# Side-chain replacements in an antibody Fv against a peptidase S24/S26 domain

This site presents a mixed chemical problem: acidic side chains, a lysine and exposed hydrophobic groups share a surface of loops and strands, and a binder must make up for the water it strips from any polar group it covers. The target is a peptidase S24/S26A/S26B/S26C domain-containing protein, and the binder is an antibody Fv. All structures and binding effects are computed, not measured.

Target sequence: MQNAIAINQPIKTSQMLFGSDNINDFGNRVQSCRMEGDSMQPTIEPCEVVAFVDCGGRALTSGIYVYTMDAFGRPCLFIKRIEPLADGSLKIISDNHHYETFTLNTDELKDIKIHGRVVASLAVRRFV

Starting design: VH: QVQLVQSGAEVKKPGASVKVSCKASGYTFTSFRMHWVRQAPGQGLEWMGYIDPHDGETKYAQNFQDRVTMTRDTSISTAYMELSRLRSDDTAVYYCARRQPPEFPIIGFHYWGQGTTVTVSS VL: DIVMSQSPSSLSASVGDRVTITCKSSQSLLVSYDGKNLLAWYQQKPGKSPKLLIYWASTLESGVPDRFSGSGSGTDFTLTISSLQPEDFATYYCQQDYDDPTFGQGTKLEIK

Predicted starting complex, target first:
Amino acid sequence: MQNAIAINQPIKTSQMLFGSDNINDFGNRVQSCRMEGDSMQPTIEPCEVVAFVDCGGRALTSGIYVYTMDAFGRPCLFIKRIEPLADGSLKIISDNHHYETFTLNTDELKDIKIHGRVVASLAVRRFV
Amino acid sequence: QVQLVQSGAEVKKPGASVKVSCKASGYTFTSFRMHWVRQAPGQGLEWMGYIDPHDGETKYAQNFQDRVTMTRDTSISTAYMELSRLRSDDTAVYYCARRQPPEFPIIGFHYWGQGTTVTVSS
Amino acid sequence: DIVMSQSPSSLSASVGDRVTITCKSSQSLLVSYDGKNLLAWYQQKPGKSPKLLIYWASTLESGVPDRFSGSGSGTDFTLTISSLQPEDFATYYCQQDYDDPTFGQGTKLEIK
């Protein structure tokens, strides 16, 4: 009987973040992006890799979400805590207190695209 | 165009209360916190606190915690600041103010009401 | 609370002069991640509300003439008017947003 260790085999992002036990909970549709700012400190540090899952384009439950909205004359990607409100508005919260909380009403929500709900973050420490 | 229009000047005696209104237009009133700032004659500006108009959540500066009440009426897009147990040193111009949309770190107050003069004298 | 100390308290100048106003905070206003200082400058004319001139210590608000500039970092900040115009005679305030807002006591700029 031979045992072989596969060296340099690619490892899927979901397996790296959640192990094989967690693949069934999130499936193969985990996406990732880089945290580009400090607005979610200390919960998510700058330059962490953020993992998110499809949420049907809607923030139906309280949590951390990835969305795009126009800023500086172009689409920009944001990672924020969102609290859905009874009237369909979304309260947008930065965990960093240097950013003021605001609310988007249902008309304003037509101008944003929600990409997914954040389920994990991974600190990246470079040695080279 | 964001506009913040405040109620008119008031003259009060010590021990009374004053309630200043700030009517917002040109934006979604419930989307942004409304701040209050005062300025005594010949002195600098002093932040008093804010209200979140959607749910009525407030934060008051420590110096005003026991005397200030901030409220709103979302049906008329109006915020209120009430200051009780007035003293002569509460004579000031009272402003409502709002920040620009907060996709970035806090960047000061971009929009100001015209100010409401409150005079407290016996 | 973060104490903001502003100087001078007043000054007189002529049209065309270069004017500087300083502001010192009791704590650093520097945000470590992006290097921004949470300091604003306002202009206020008599009977009027304050008008934002500069935010993040050095960024001009839209519509503010480029003769206004801000500089400094950490605890020491400067507002400069490079060539004074008649409409620039006013009181100027600095304000920090690192914590609950606090303001300098103001600098009154008068015509000589």

Numbering is sequential along each chain. Binder residues are marked VH or VL, and unmarked residues belong to the target. Each mutant is compared with its parent, the best design so far.

## 1. VL positions 33 and 98

If we change VL Tyr33 to Arg and VL Tyr98 to Arg, we see far looser predicted binding. In the parent, VL Tyr33 lies against Gly37, Asp38 and Pro46 and hydrogen-bonds to the Glu36 backbone, while VL Tyr98 rests on His98. Losing these rings may be costly, but the mutant cannot be placed reliably on the target. The starting design remains the parent.

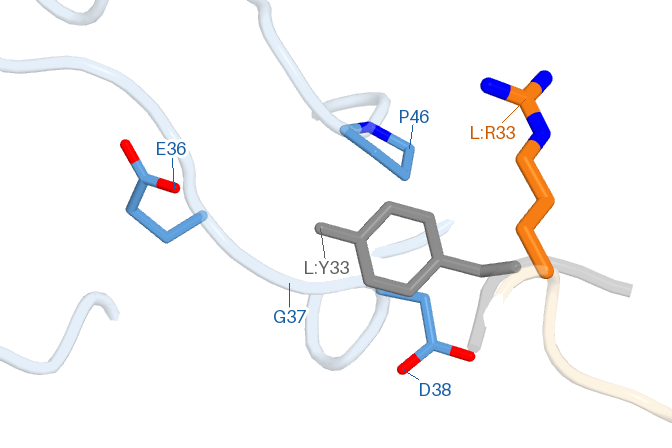
VL Tyr33 to Arg is overlaid on the parent's pose, with the old side chain gray, the new one orange, and target Glu36, Gly37, Asp38 and Pro46 blue. The close-ups each come from a single predicted structure, whose polar contacts are dashed; only those that persist from model to model count as bonds in the text.

## 2. VH position 103 and VL position 38

Changing VH Glu103 to Phe and VL Leu38 to Arg is favorable for predicted binding. VH Glu103, in CDR-H3, holds a carboxylate against nonpolar Met69 and Phe78. The new ring meets Phe72 and Phe78, probably a better match for this hydrophobic patch. VL Arg38 largely gives up the leucine's packing against His98, though the effects of the replacements are not separated. Both are carried forward.

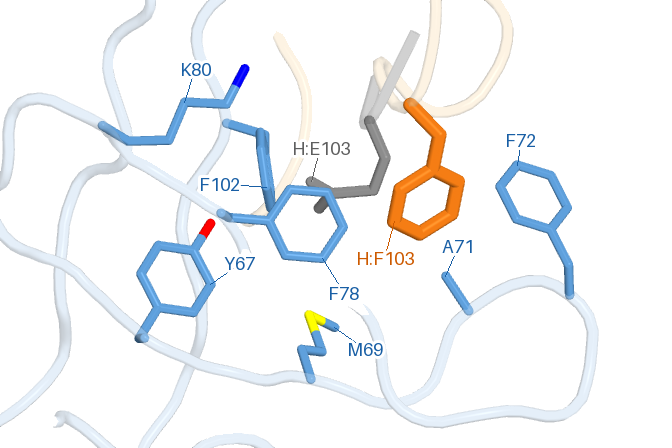
VH Glu103 to Phe is shown with target Met69, Phe72, Phe78 and Phe102.

## 3. VH positions 31, 54 and 106

If the binder is given VH Ser31 to Met, VH His54 to Tyr and VH Ile106 to Lys, it is predicted to bind far worse. The methionine keeps the main-chain pairing with Thr103 but loses the serine's side-chain hydrogen bond, and the tyrosine still bonds to Asp87. The lysine reaches the His97 backbone but abandons packing against Tyr99 and Glu100. These losses may contribute, and the parent is retained.

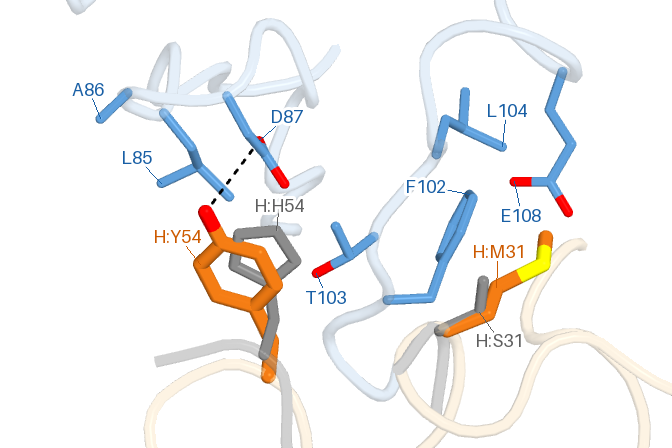
VH His54 to Tyr and VH Ser31 to Met are shown with target Leu85, Asp87, Phe102 and Thr103.

## 4. VH position 99 and VL position 98

Predicted binding after VH Arg99 to Leu and VL Tyr98 to Glu is essentially unchanged. The leucine still touches Glu100 but cannot form the arginine's salt bridge. The glutamate stays against His98 and adds hydrogen bonds there and, through its backbone, to His97. Either the salt bridge is dispensable or the gains offset its loss. Neither replacement is kept.

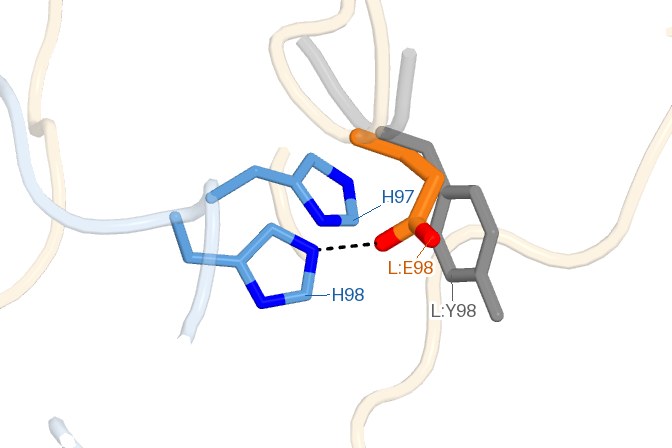
VL Tyr98 to Glu is shown with target His97 and His98.

## 5. VH positions 33 and 99, VL position 97

If VH Arg33 to Gln, VH Arg99 to Tyr and VL Asp97 to His are applied, computed binding drops sharply. Both parent arginines contact Glu100, whereas VL Asp97 only grazes His98. Removing so much positive charge around a carboxylate is a plausible cause, although no dependable model of the complex supports it. The parent stands.

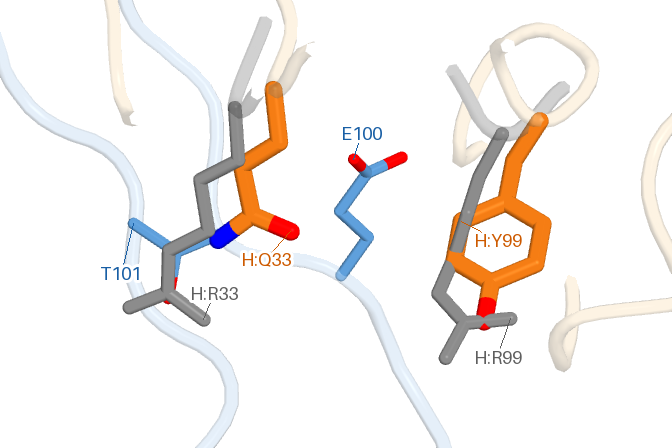
VH Arg33 to Gln and VH Arg99 to Tyr are shown with target Glu100 and Thr101.

## 6. VH positions 30, 31, 57 and 103

Swapping VH Thr30 to Lys, VH Ser31 to Met, VH Glu57 to Tyr and VH Phe103 to Leu leaves a weaker predicted binder. VH Lys30 gains a salt bridge to Asp87, but the one from VH Glu57 to Lys91 disappears. The methionine again forfeits a hydrogen bond to Thr103, and the smaller leucine reaches Phe78 but not Phe72. The losses apparently outweigh the gain, and the mutant is dropped.

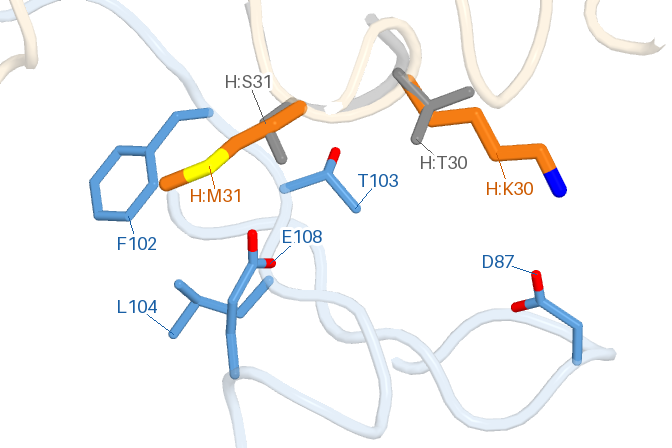
VH Ser31 to Met and VH Thr30 to Lys are shown with target Asp87, Phe102 and Thr103.

## 7. VH positions 31, 102 and 104

If we change VH Ser31 to Asn, VH Pro102 to Arg and VH Phe104 to Lys, we see tighter predicted binding. The asparagine preserves the main-chain pairing with Thr103 and hydrogen-bonds to Glu108. The arginine lies against Phe102, as the proline does, and adds a salt bridge to Glu108, while the lysine maintains contact with Phe72. Long basic side chains can pack with their hydrocarbon stems while their tips reach charge or water, which may explain the gain. This mutant becomes the parent.

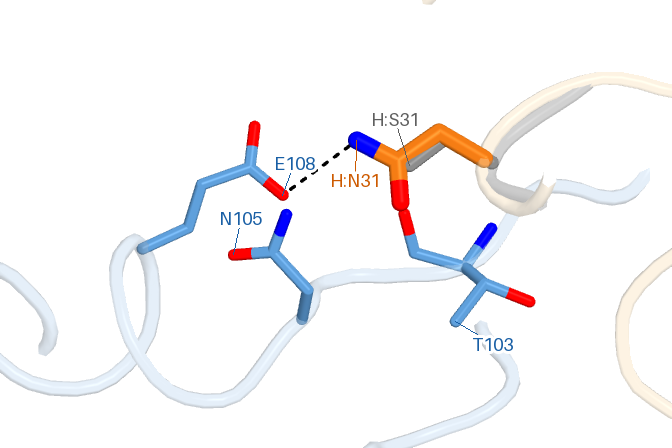
VH Ser31 to Asn is shown with target Thr103, Asn105 and Glu108.

## 8. VH positions 31, 33 and 54, VL position 33

Combining VH Asn31 to Leu, VH Arg33 to Lys, VH His54 to Asp and VL Tyr33 to Ser is strongly unfavorable for predicted binding. No trustworthy pose emerges, so any explanation rests on the parent. Leucine cannot reproduce the hydrogen bond to Glu108, aspartate would face acidic Asp87, and serine offers little surface to Gly37 and Pro46. None is adopted.

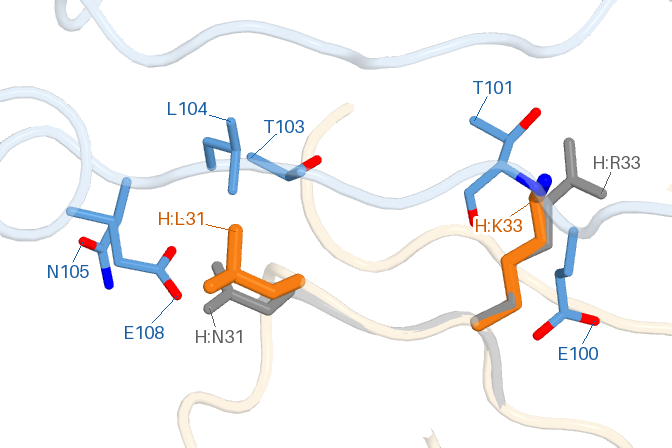
VH Asn31 to Leu and VH Arg33 to Lys are overlaid on the parent's pose beside target Glu100, Thr101, Thr103 and Glu108.

## 9. VH positions 54 and 103, VL position 33

Given VH His54 to Tyr, VH Phe103 to Val and VL Tyr33 to Gly, the Fv is expected to bind far worse. In the parent, VH Phe103 now spans Ala71, Phe72, Phe78 and Phe102. Valine is probably too short to do so, and glycine removes the ring lying against Pro46. The mutant's own placement is uncertain, and the parent is kept.

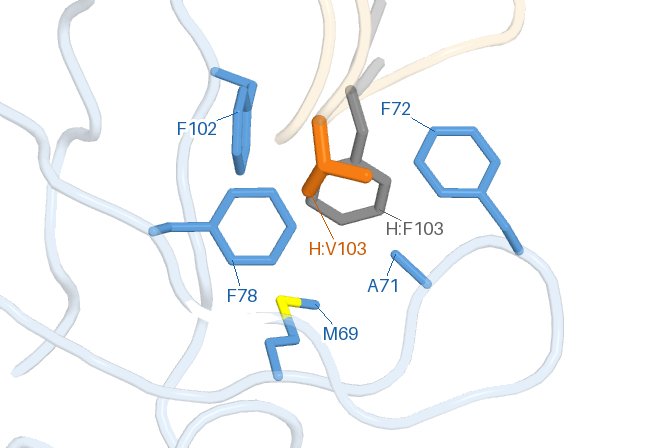
VH Phe103 to Val is shown with target Ala71, Phe72, Phe78 and Phe102.

## 10. VH position 103 and VL position 97

Modelled binding after VH Phe103 to Pro and VL Asp97 to Glu is greatly reduced. The proline retains only Phe78 from the hydrophobic patch and may also constrain CDR-H3. Either acid at VL position 97 merely brushes His98, so lost aromatic packing is the likelier cause, though it is not tested alone. Both replacements are discarded.

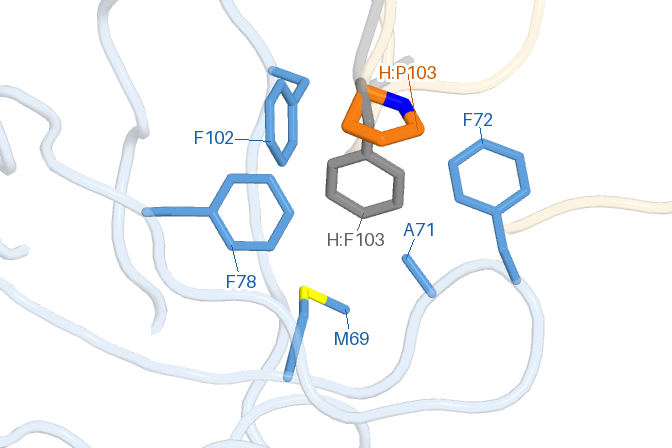
VH Phe103 to Pro is shown with target Ala71, Phe72, Phe78 and Phe102.

## 11. VH positions 31 and 35, VL positions 33 and 38

If VH Asn31 to Ser, VH His35 to Val, VL Tyr33 to Gly and VL Arg38 to Tyr are applied, predicted binding falls steeply. Valine cannot supply the histidine's hydrogen bond to Glu100, glycine again deletes the CDR-L1 ring, and serine may alter the contact with Glu108. The modelled complex is too uncertain to distinguish these effects. The parent is unchanged.

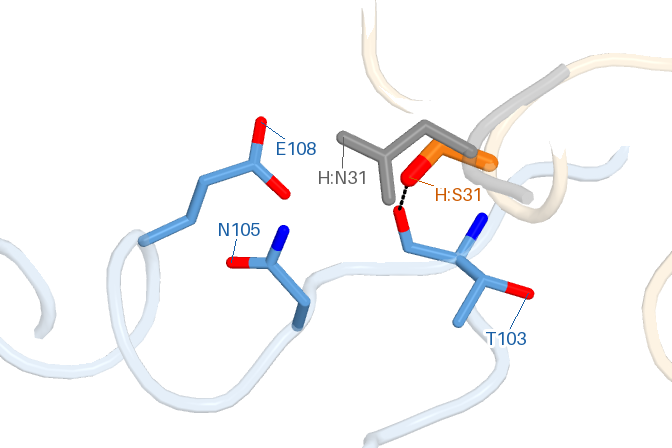
VH Asn31 to Ser is shown with target Thr103, Asn105 and Glu108.

## 12. VH position 30, VL positions 31 and 33

Swapping VH Thr30 to His, VL Val31 to Thr and VL Tyr33 to Val leaves a much weaker predicted binder. VH His30 stays at the margin, and VL Thr31 preserves contact with His98. VL Val33 touches Asp38 and Gln41 but leaves Gly37 and Pro46, suggesting that a short, branched side chain covers this loop surface poorly. The mutant is set aside.

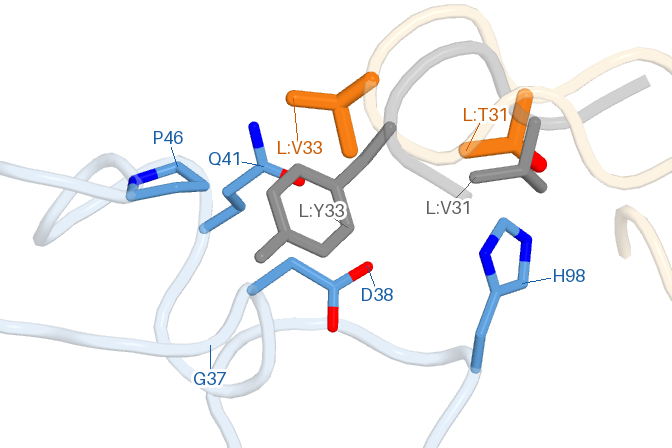
VL Tyr33 to Val and VL Val31 to Thr are shown with target Gly37, Asp38, Gln41, Pro46 and His98.

## 13. VH positions 57, 100 and 105, VL position 38

If we change VH Glu57 to Lys, VH Gln100 to Lys, VH Pro105 to Lys and VL Arg38 to Leu, we see tighter predicted binding. Where the proline only rests on Tyr99, VH Lys105 also hydrogen-bonds to it, touches His98 and forms a salt bridge with Asp38. VL Leu38 restores the original packing against His98. These gains seem to outweigh VH Lys57, which trades a salt bridge with Lys91 for a nearby like charge. VH Lys100 makes no persistent contact. The whole set is carried forward.

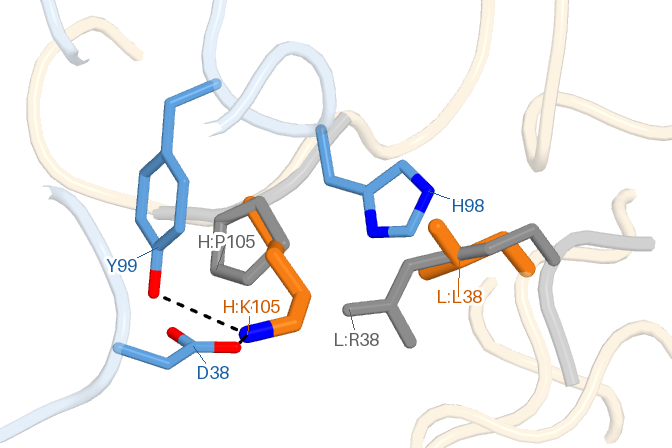
VH Pro105 to Lys and VL Arg38 to Leu are shown with target Asp38, His98 and Tyr99.

## 14. VH positions 54 and 105

Changing VH His54 to Leu and VH Lys105 to Tyr is strongly unfavorable for computed binding. The leucine stays against Leu85 but loses the hydrogen bond to Asp87. The tyrosine still packs with His98 and Tyr99, yet offers Asp38 a neutral hydrogen bond in place of a salt bridge. Poorer pairing with these acids may account for the drop. The parent is retained.

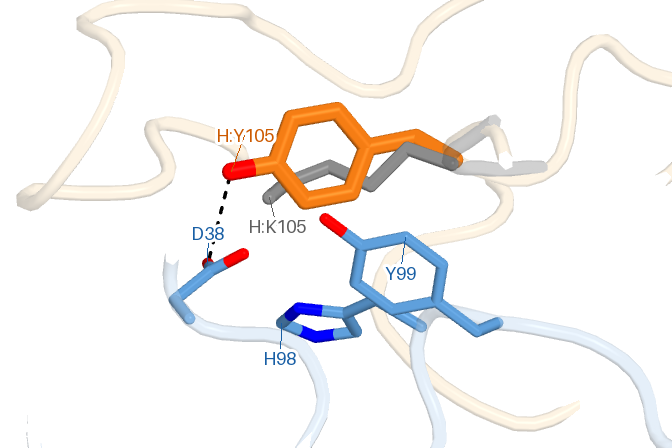
VH Lys105 to Tyr is shown with target Asp38, His98 and Tyr99.

## 15. VH positions 33, 99 and 102, VL position 33

Given VH Arg33 to Lys, VH Arg99 to Gln, VH Arg102 to Pro and VL Tyr33 to Phe, the Fv is predicted to bind far worse. The salt bridges to Glu100 and Glu108 vanish, and VH Lys33 no longer reaches Thr101. VL Phe33 keeps the ring's packing but lacks the hydroxyl that bonds to the Gly37 backbone. Since most packing survives, the polar losses are the probable cause. No replacement is kept.

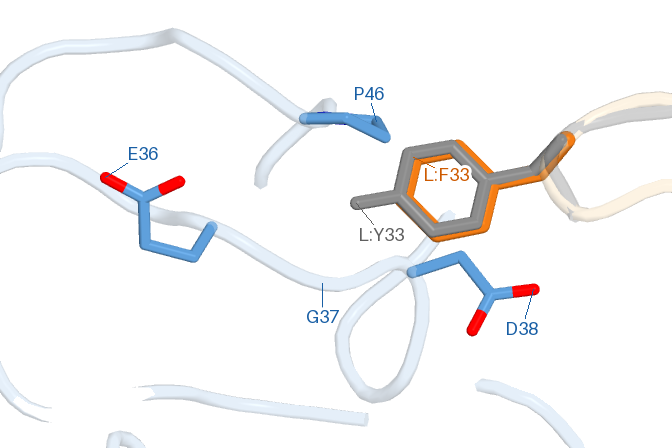
VL Tyr33 to Phe is shown with target Gly37, Asp38 and Pro46.

## 16. VH positions 99, 103 and 105, VL position 98

Predicted binding after VH Arg99 to Tyr, VH Phe103 to Ile, VH Lys105 to Arg and VL Tyr98 to Ala is reduced. VH Arg105 reproduces the lysine's contacts, suggesting that the cost lies elsewhere. VH Tyr99 loses the Glu100 salt bridge, and VH Ile103 gains Met69 but leaves Ala71 and Phe102. VL Ala98 keeps its backbone hydrogen bonds but not the packing against His98. The parent stands.

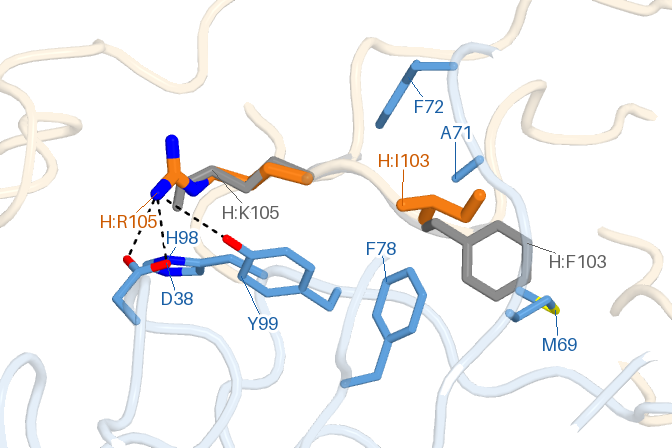
VH Phe103 to Ile and VH Lys105 to Arg are shown with target Asp38, Met69, Phe72, Phe78, His98 and Tyr99.

## 17. VH positions 28, 102 and 105

If VH Thr28 to Tyr, VH Arg102 to Tyr and VH Lys105 to Leu are applied, predicted binding goes down sharply. VH Tyr28 exchanges a hydrogen bond to Asn105 for packing. VH Tyr102 and VH Leu105 still meet their aromatic neighbors on the target, but the salt bridges to Glu108 and Asp38 are gone. Packing alone appears insufficient here, and the mutant is dropped.

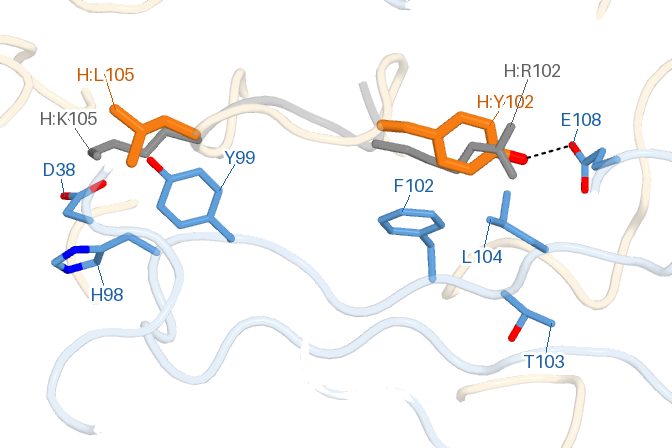
VH Arg102 to Tyr and VH Lys105 to Leu are shown with target Asp38, His98, Tyr99, Phe102 and Glu108.

## The resulting design

Mutant 13 is the best overall, with a confidently modelled interface and far better predicted binding than the starting design. It carries VH Ser31 to Asn, VH Glu57 to Lys, VH Gln100 to Lys, VH Pro102 to Arg, VH Glu103 to Phe, VH Phe104 to Lys and VH Pro105 to Lys. VL has returned to its starting sequence.

Final design: VH: QVQLVQSGAEVKKPGASVKVSCKASGYTFTNFRMHWVRQAPGQGLEWMGYIDPHDGKTKYAQNFQDRVTMTRDTSISTAYMELSRLRSDDTAVYYCARRKPRFKKIIGFHYWGQGTTVTVSS VL: DIVMSQSPSSLSASVGDRVTITCKSSQSLLVSYDGKNLLAWYQQKPGKSPKLLIYWASTLESGVPDRFSGSGSGTDFTLTISSLQPEDFATYYCQQDYDDPTFGQGTKLEIK

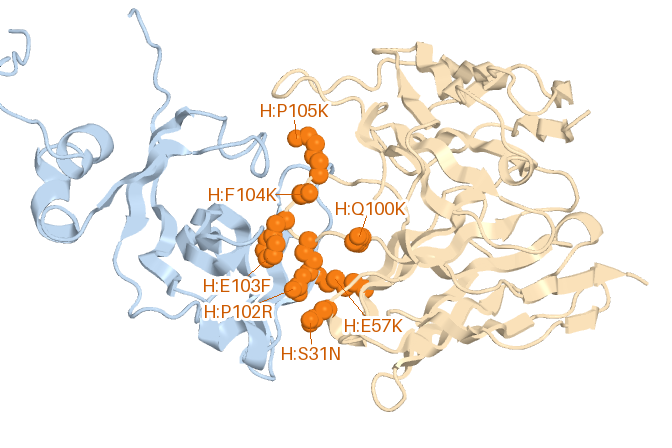
The final complex is shown with the target pale blue, the binder pale orange, and side chains that differ from the start as orange spheres.

## What this target wants from a binder

Every mutant combines replacements, so preferences at single positions are inferences. In CDR-H3, the predictions favor an aromatic ring flanked by long basic side chains: VH Phe103 on the patch around Phe72 and Phe78, VH Arg102 reaching Glu108, and VH Lys105 reaching Asp38.

Around this core, they favor polar partners for the target's acids: VH Asn31 for Glu108, VH His54 for Asp87, and VH Arg33 and VH His35 beside Glu100. VH Arg99 also pairs with Glu100 but is replaceable in at least one combination. VH Asp52 and VH Asp55 balance Lys91, and the backbones of VH Asn31 and VH Ile106 pair with those of Thr103 and His98. VL Tyr33 supplies both a ring and a hydroxyl to the loop at Gly37.

The predictions disfavor combinations that put an aliphatic residue at VH position 103, remove the charge at VH position 102 or 105, or replace VH His54 or VL Tyr33. More generally, they argue against trading a salt bridge or hydrogen bond to one of this target's carboxylates for packing alone.